Editing a nanobody against a Dyadobacter sorting-domain protein

The target is a secretion system C-terminal sorting domain-containing protein from Dyadobacter, possibly just one domain of it. The site consists mostly of beta strands and neighbouring loops. Structures and the effects of every edit are inferred by computation, not measured.

Target: MAAIWNLDKKKTVESKRDVTISPNPARDEVQLCGMARMEVATIAVWTRAGQAISLKEKRNGTIDVSHLRPGLYSLVITCWDGSMISKRISIRR

Starting nanobody: QVQLVESGGGLVQAGGSLRLSCTASGRSISTYLMAWFRQAPGKERDRVSAITNDGERTWYHDSVKGRFTISRDNAKNTVYLQMNSLKPEDTAVYYCAARLVMTRNPPTNPWYWGQGTQVTVSS

Predicted starting complex, target first:
């Protein structure tokens, strides 16, 4: 809470939670573990080409990735406390 | 760069209502998570409410839940905070804030702040 909501203008390094995603490689879904479902505000991935793709969270912390082509992505999760979590994810089918 | 201007603050009696507006310029807010913060005299700035860039999800601090409602109108580049059943404890300067979602550099992603609008709730 403190660092992300700190109103000073200086850059701060965000505290990382013990968050994991599985399975990785993934096919159609990934599960977020180590954080409460209600903490998540937005979910997106970035392609290697720099394209951002918004993702939808299903119920129970499951993220739908069925529309992603096979490849390597950066998964970015934004939480309501303003923190951001970045994980590498591979899609294979 | 997004620039934010708050309006709608004022003096209101306990139990009353106010609606705050935050109009953005320079950039569309359609890619921003928008939030309201407040700072009471002698206190740290604290989070009040937030709404996702697409308006699909909202968050409220427990102290305002059920009384305050955040909404957005991306076509008007504006975010609102409807404040009902106001209490003297809600007295503060209210700040609108924006944070870009879907950024390439999430660890360095800053909040952008408005100048604030005063809300005073009297007994």
């Amino acid at each position: 809470m403190a660092a992300i909501w700190n109103l000073d203008k200086k850059k701060t390094v965000e505290s990382k939670r013990d968050v994991t995603i599985s399975p990785n490689p993934a096919r159609d879904e990934v599960q977020l573990c180590g954080m409460a479902r209600m903490e998540v505000a937005t979910i997106a991935v970035w392609t290697r080409a720099g394209q951002a793709i918004s993702l939808k969270e299903k119920r129970n912390g499951t993220i739908d990735v069925s529309h992603l082509r096979p490849g390597l992505y950066s998964l970015v999760i934004t939480c309501w406390d303003g923190s951001m979590i970045s994980k590498r994810i591979s899609i294979r089918r | 760069q997004v620039q934010l201007v708050e309006s709608g603050g004022g003096l209101v009696q306990a139990g009353g209502s106010l609606r705050l507006s935050c109009t953005a310029s320079g950039r569309s807010i359609s890619t921003y998570l928008m939030a309201w913060f407040r700072q009471a005299p002698g206190k740290e700035r604290d989070r009040v409410s937030a709404i996702t860039n697409d308006g699909e999800r909202t968050w409220y601090h427990d102290s305002v839940k059920g009384r305050f409602t955040i909404s957005r109108d991306n076509a008007k580049n504006t975010v609102y905070l409807q404040m009902n059943s106001l209490k003297p404890e809600d007295t503060a300067v209210y700040y609108c804030a924006a944070r870009l979602v879907m950024t390439r550099n999430p660890p360095t992603n800053p909040w952008y702040w408005g100048q604030g609008t005063q809300v005073t709730v009297s007994s």

Numbering runs sequentially along each chain, without an antibody scheme. Each trial edits the reference, the best design so far.

Trial 1 combines L33M in CDR1, I51P in CDR2 and L100F in CDR3. L33 rests against target W80, I51 grazes it, and L100 grazes target M84. The variant is predicted to bind far less strongly. No reliable pose emerges. Proline may distort the strand leading into CDR2, but the edits cannot be separated here.

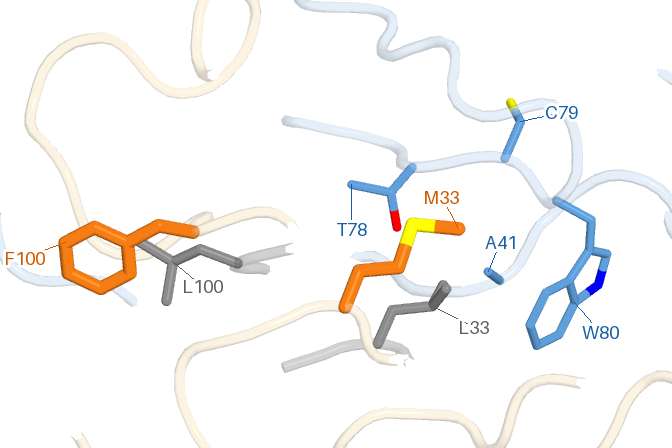
L33M and L100F near target A41, T78, C79 and W80, with old side chains gray, new ones orange and target residues blue. In every panel, a dashed line is a polar contact in that particular model; some don't hold up in repeat predictions, and the text doesn't count them.

Trial 2 makes L100F alone, at that marginal contact with target M84. The takeaway is that predicted binding holds steady, and the reference stays. F100 also just brushes M84, while binder W111 gains target L7 and binder N109 loses M84. This edit alone does not explain the first trial.

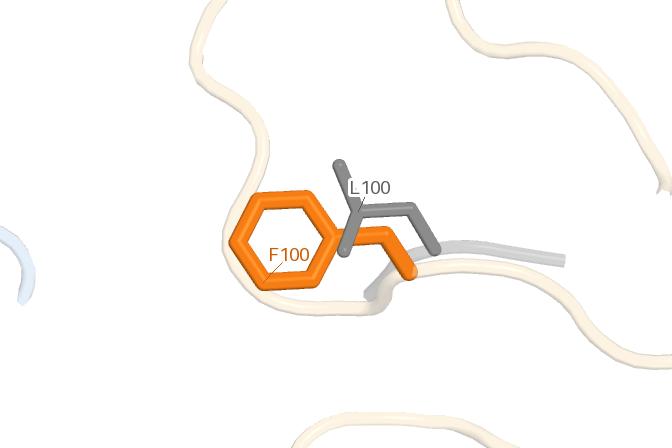
L100F, with no target residue close enough to draw.

Trial 3 combines T52R in CDR2 with P106F and T108P in CDR3. T52 sits against target A41, T42 and W80, P106 meets target M84, and T108 has no steady partner. The complex is expected to be far looser than with the reference. Its pose is uncertain. Crowding or an altered CDR3 backbone could be responsible.

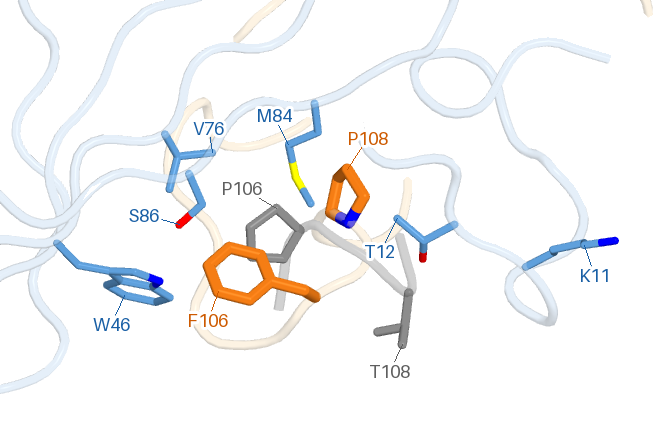
P106F and T108P near target K11, T12, W46, V76, M84 and S86.

Trial 4 makes T103P, P106L and P110E, all in CDR3. T103 has a backbone hydrogen bond to target W46, both T103 and P106 lie against target M84, and P110 has no steady contact. This variant is predicted to bind more strongly and becomes the reference. P103 and L106 keep those contacts, and E110 remains unpartnered. Binder V101 gains a backbone hydrogen bond to target T78, while binder R57 loses its salt bridge to target E57. Redistributing prolines may help the loop fit, though no single edit can be credited.

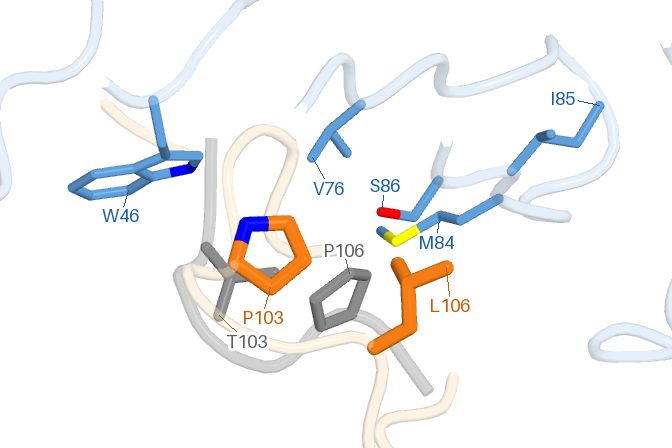
P106L and T103P near target W46, V76, M84, I85 and S86.

Trial 5 makes R99Y in CDR3, where arginine hydrogen-bonds to the backbone of target G82 and lies against G82 and M84. Predicted binding deteriorates sharply. The nanobody has no dependable placement, perhaps because a rigid ring cannot fit where a flexible chain did.

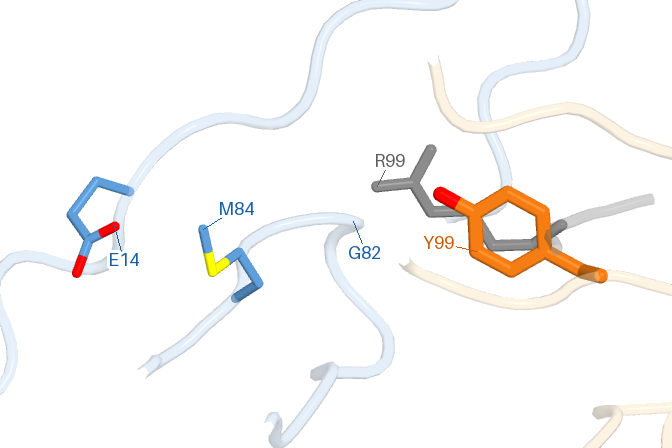
R99Y near target E14, G82 and M84.

Trial 6 makes L100V, shortening the side chain that skims target M84. The modelled complex is likely looser than with the reference. V100 still skims M84, but the pose shifts: binder L106 loses M84 and binder W113 gains target L7. Branching next to the backbone may change how CDR3 sits.

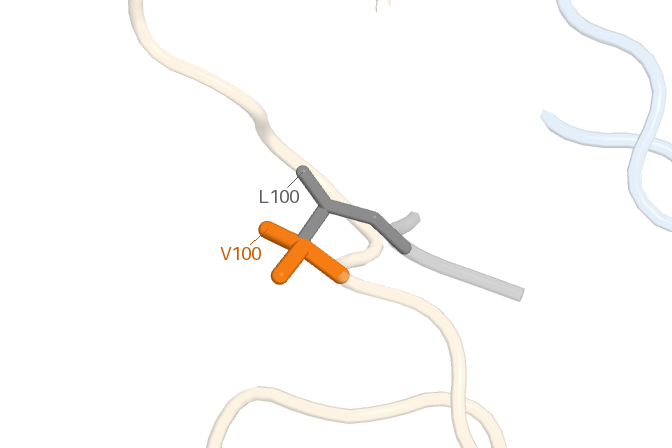
L100V, with no target residue close enough to draw.

Trial 7 makes T52R alone, replacing the threonine nestled against target A41, T42 and W80. The variant is expected to bind far less strongly. No credible pose remains, suggesting that arginine is too long or too charged for this spot. This edit could have been enough to account for trial 3.

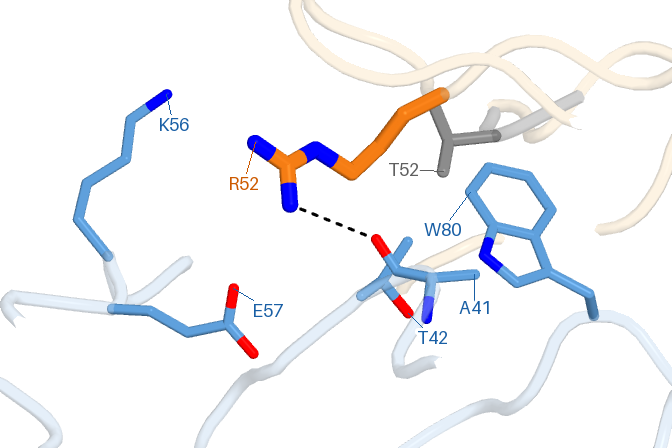
T52R near target A41, T42, K56, E57 and W80.

Trial 8 makes T52K at the same contact with target A41, T42 and W80. Here the takeaway is a steep drop in predicted binding. Again the pose is unresolved. Lysine and arginine are both long and positive, so size and charge cannot be told apart as causes.

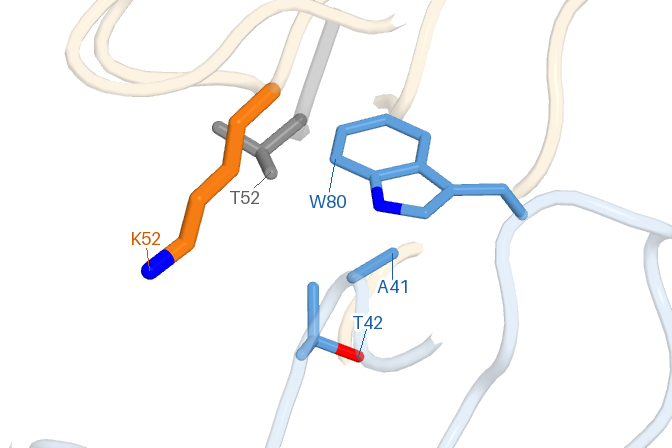
T52K near target A41, T42 and W80.

Trial 9 makes L100F on the current reference, where L100 still only grazes target M84. The complex is predicted to be looser. F100 grazes M84 too, but the pose moves and binder L106 loses M84, as with valine. The edit was neutral in trial 2, so the remodelled CDR3 seems less tolerant here.

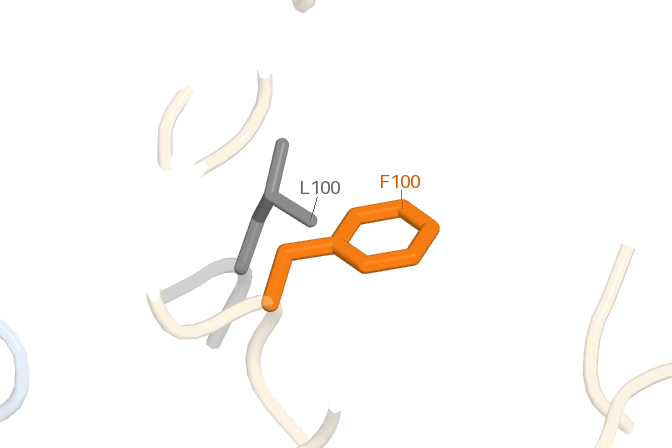
L100F, with no target residue near enough to show.

Trial 10 makes L106P, restoring the starting residue where leucine presses on target M84. This variant is predicted to bind less strongly. The pose shifts and proline hardly reaches M84. This isolates one edit from trial 4 and suggests that leucine's longer nonpolar side chain is useful in this loop.

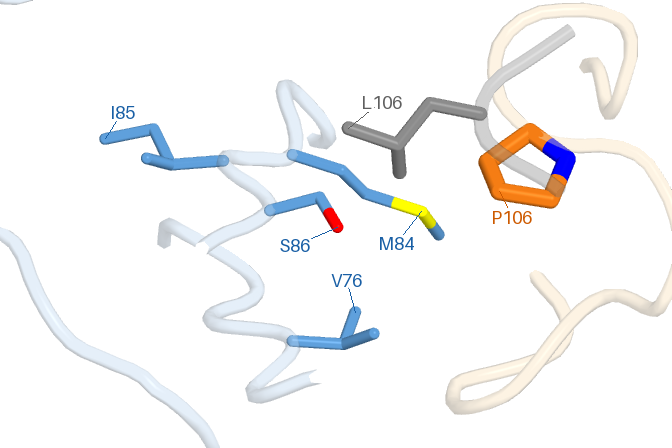
L106P near target V76, M84, I85 and S86.

Trial 11 makes A50V in CDR2, where alanine contacts target W80. Predicted binding improves, and the edit joins the reference. V50 keeps that contact, probably covering the tryptophan ring better with its extra methyl groups. The gain comes despite a pose shift in which binder L33 loses W80 and binder P103 loses its hydrogen bond to target W46.

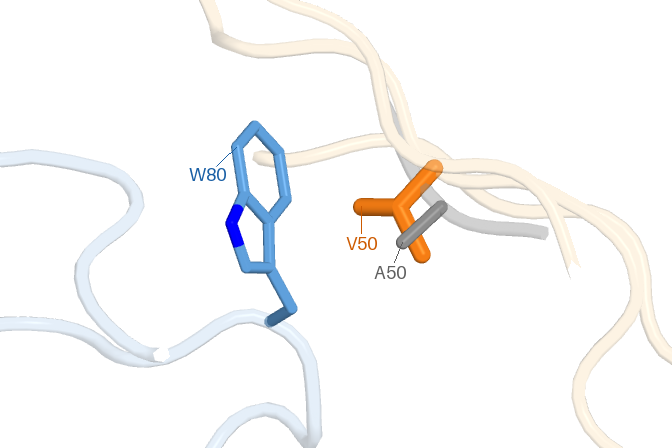
A50V beside target W80.

Trial 12 combines E56D, R57G and T58V in CDR2. E56 forms a salt bridge with target K56. R57 hydrogen-bonds to the backbone of target V40 and A41 and leans on target W80, which T58 brushes. The complex is expected to be looser than with the reference. The pose shifts, D56 scarcely reaches K56, and G57 and V58 only graze W80. The lost salt bridge and arginine contacts are plausible causes, but neither is isolated.

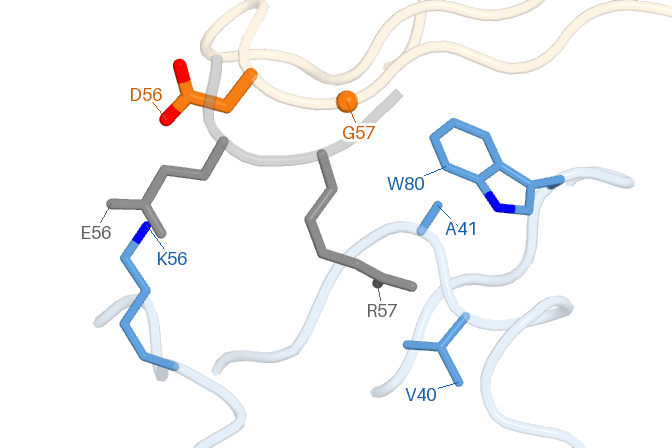
R57G and E56D near target V40, A41, K56 and W80.

Trial 13 makes T58D, at the fringe of target W80. The variant is predicted to bind about as strongly, so the reference stays. D58 is equally peripheral, which may be why its charge is tolerated.

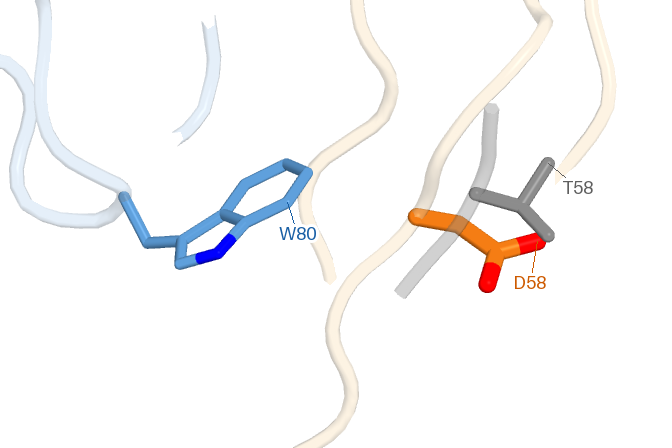
T58D near target W80.

Trial 14 makes W59F in CDR2, where tryptophan lies against target W80. The takeaway is that predicted binding deteriorates. F59 retains the contact, but the pose moves. The smaller ring presumably covers W80 less fully.

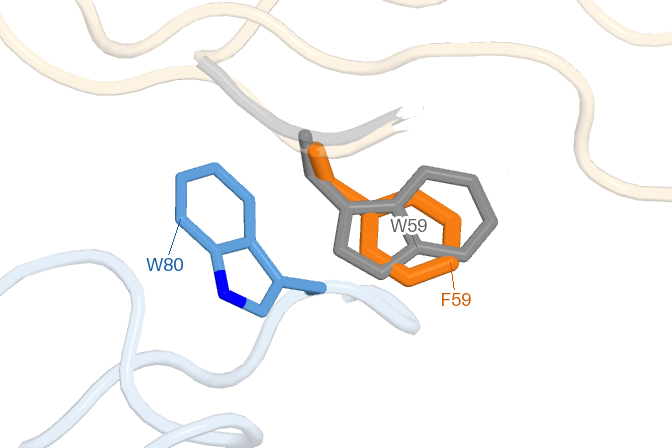
W59F beside target W80.

Trial 15 makes R99L, replacing the arginine that hydrogen-bonds to target G82 and lies against G82 and M84. The modelled complex is likely tighter, and this becomes the reference. L99 keeps the packing without the hydrogen bond. As the pose shifts, binder framework R47 gains a hydrogen bond to the backbone of target W80, and binder M102 trades target A44 for S54. Binder V101 swaps its hydrogen bond to target T78 for packing, and the salt bridge from binder E56 to target K56 goes. A moderately sized nonpolar chain seems to suit this patch better than charged arginine or bulky tyrosine.

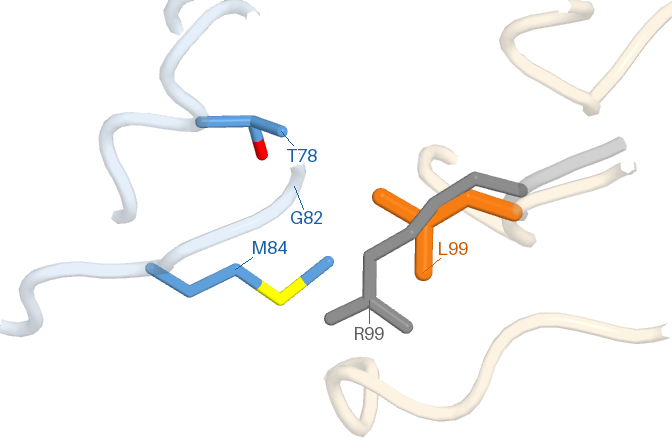
R99L near target T78, G82 and M84.

Trial 16 makes R104F in CDR3, where arginine lightly touches target W46, G50 and Q51. The variant is expected to bind about as strongly and is not kept. F104 settles against G50, and binder N105 gains a backbone-to-backbone hydrogen bond with that glycine. These added contacts bring no clear predicted benefit.

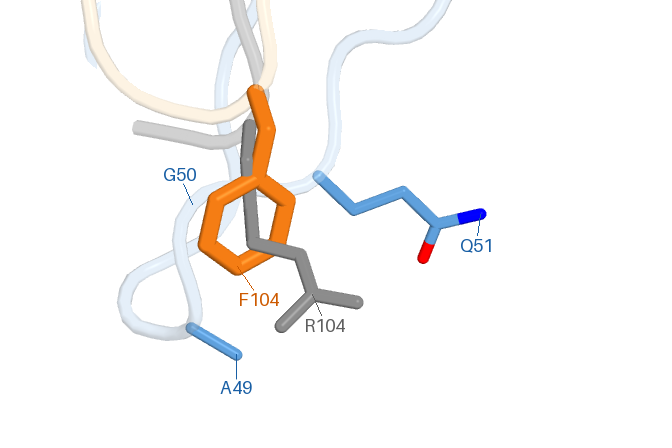
R104F near target A49, G50 and Q51.

Trial 17 makes E110N, at a CDR3 position with no steady target contact. Predicted binding deteriorates. N110 has no steady partner either, but the loop's contacts change. Binder V101 loses target T78, binder M102 moves from target S54 to A44, and binder P103 packs against target M84 instead of W46, which binder R104 picks up. Glutamate may act through loop shape or longer-range charge effects, but the contacts do not settle this.

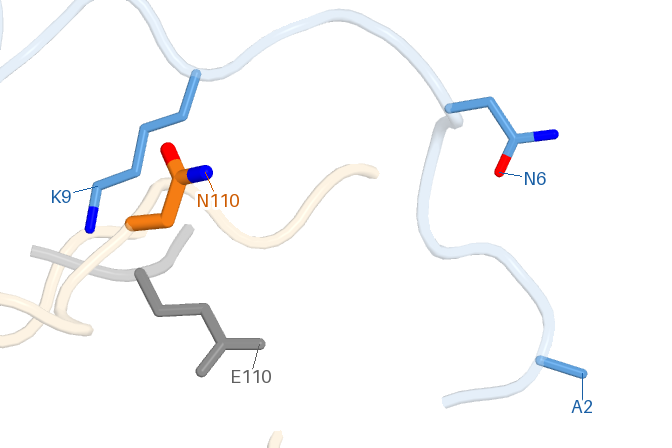
E110N near target A2, N6 and K9.

The best design overall comes from trial 15. It carries A50V, R99L, T103P, P106L and P110E, has a confidently modelled interface, and is predicted to bind far more strongly than the start.

Final nanobody: QVQLVESGGGLVQAGGSLRLSCTASGRSISTYLMAWFRQAPGKERDRVSVITNDGERTWYHDSVKGRFTISRDNAKNTVYLQMNSLKPEDTAVYYCAALLVMPRNLPTNEWYWGQGTQVTVSS

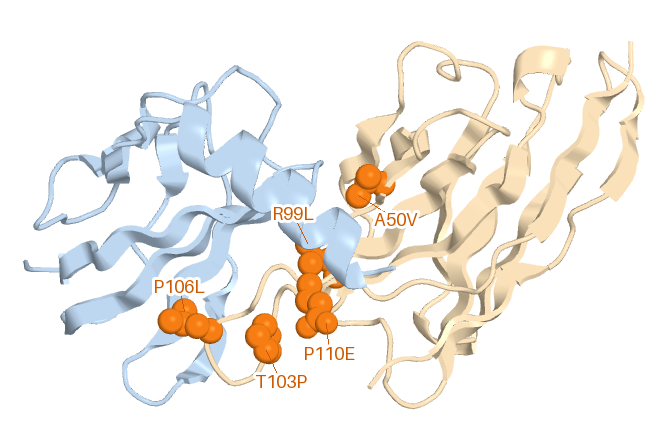
The final complex, with the target pale blue, the binder pale orange and side chains that differ from the start as orange spheres.

The predictions favor a binder that surrounds target W80. That means valine over alanine at binder position 50, compact threonine at 52 and tryptophan over phenylalanine at 59, with binder R47 and R57 adding packing and hydrogen bonds to the target backbone.

They also favor a largely nonpolar CDR3 across the target's strands. Binder L99 covers target G82 and M84, V101 meets target T78, and M102 lies along target A52 to S54. Binder P103, L106 and P107 gather around target W46, which also hydrogen-bonds to the loop's backbone. Binder L100 and E110 are worth keeping despite little direct contact, while 58 and 104 tolerate aspartate and phenylalanine respectively.

The changes to avoid, by these predictions, are above all long positive side chains at binder position 52 and tyrosine at 99. Proline at 106, valine or phenylalanine at 100 in the remodelled loop, asparagine at 110, and the combination of E56D, R57G and T58V are also disfavored.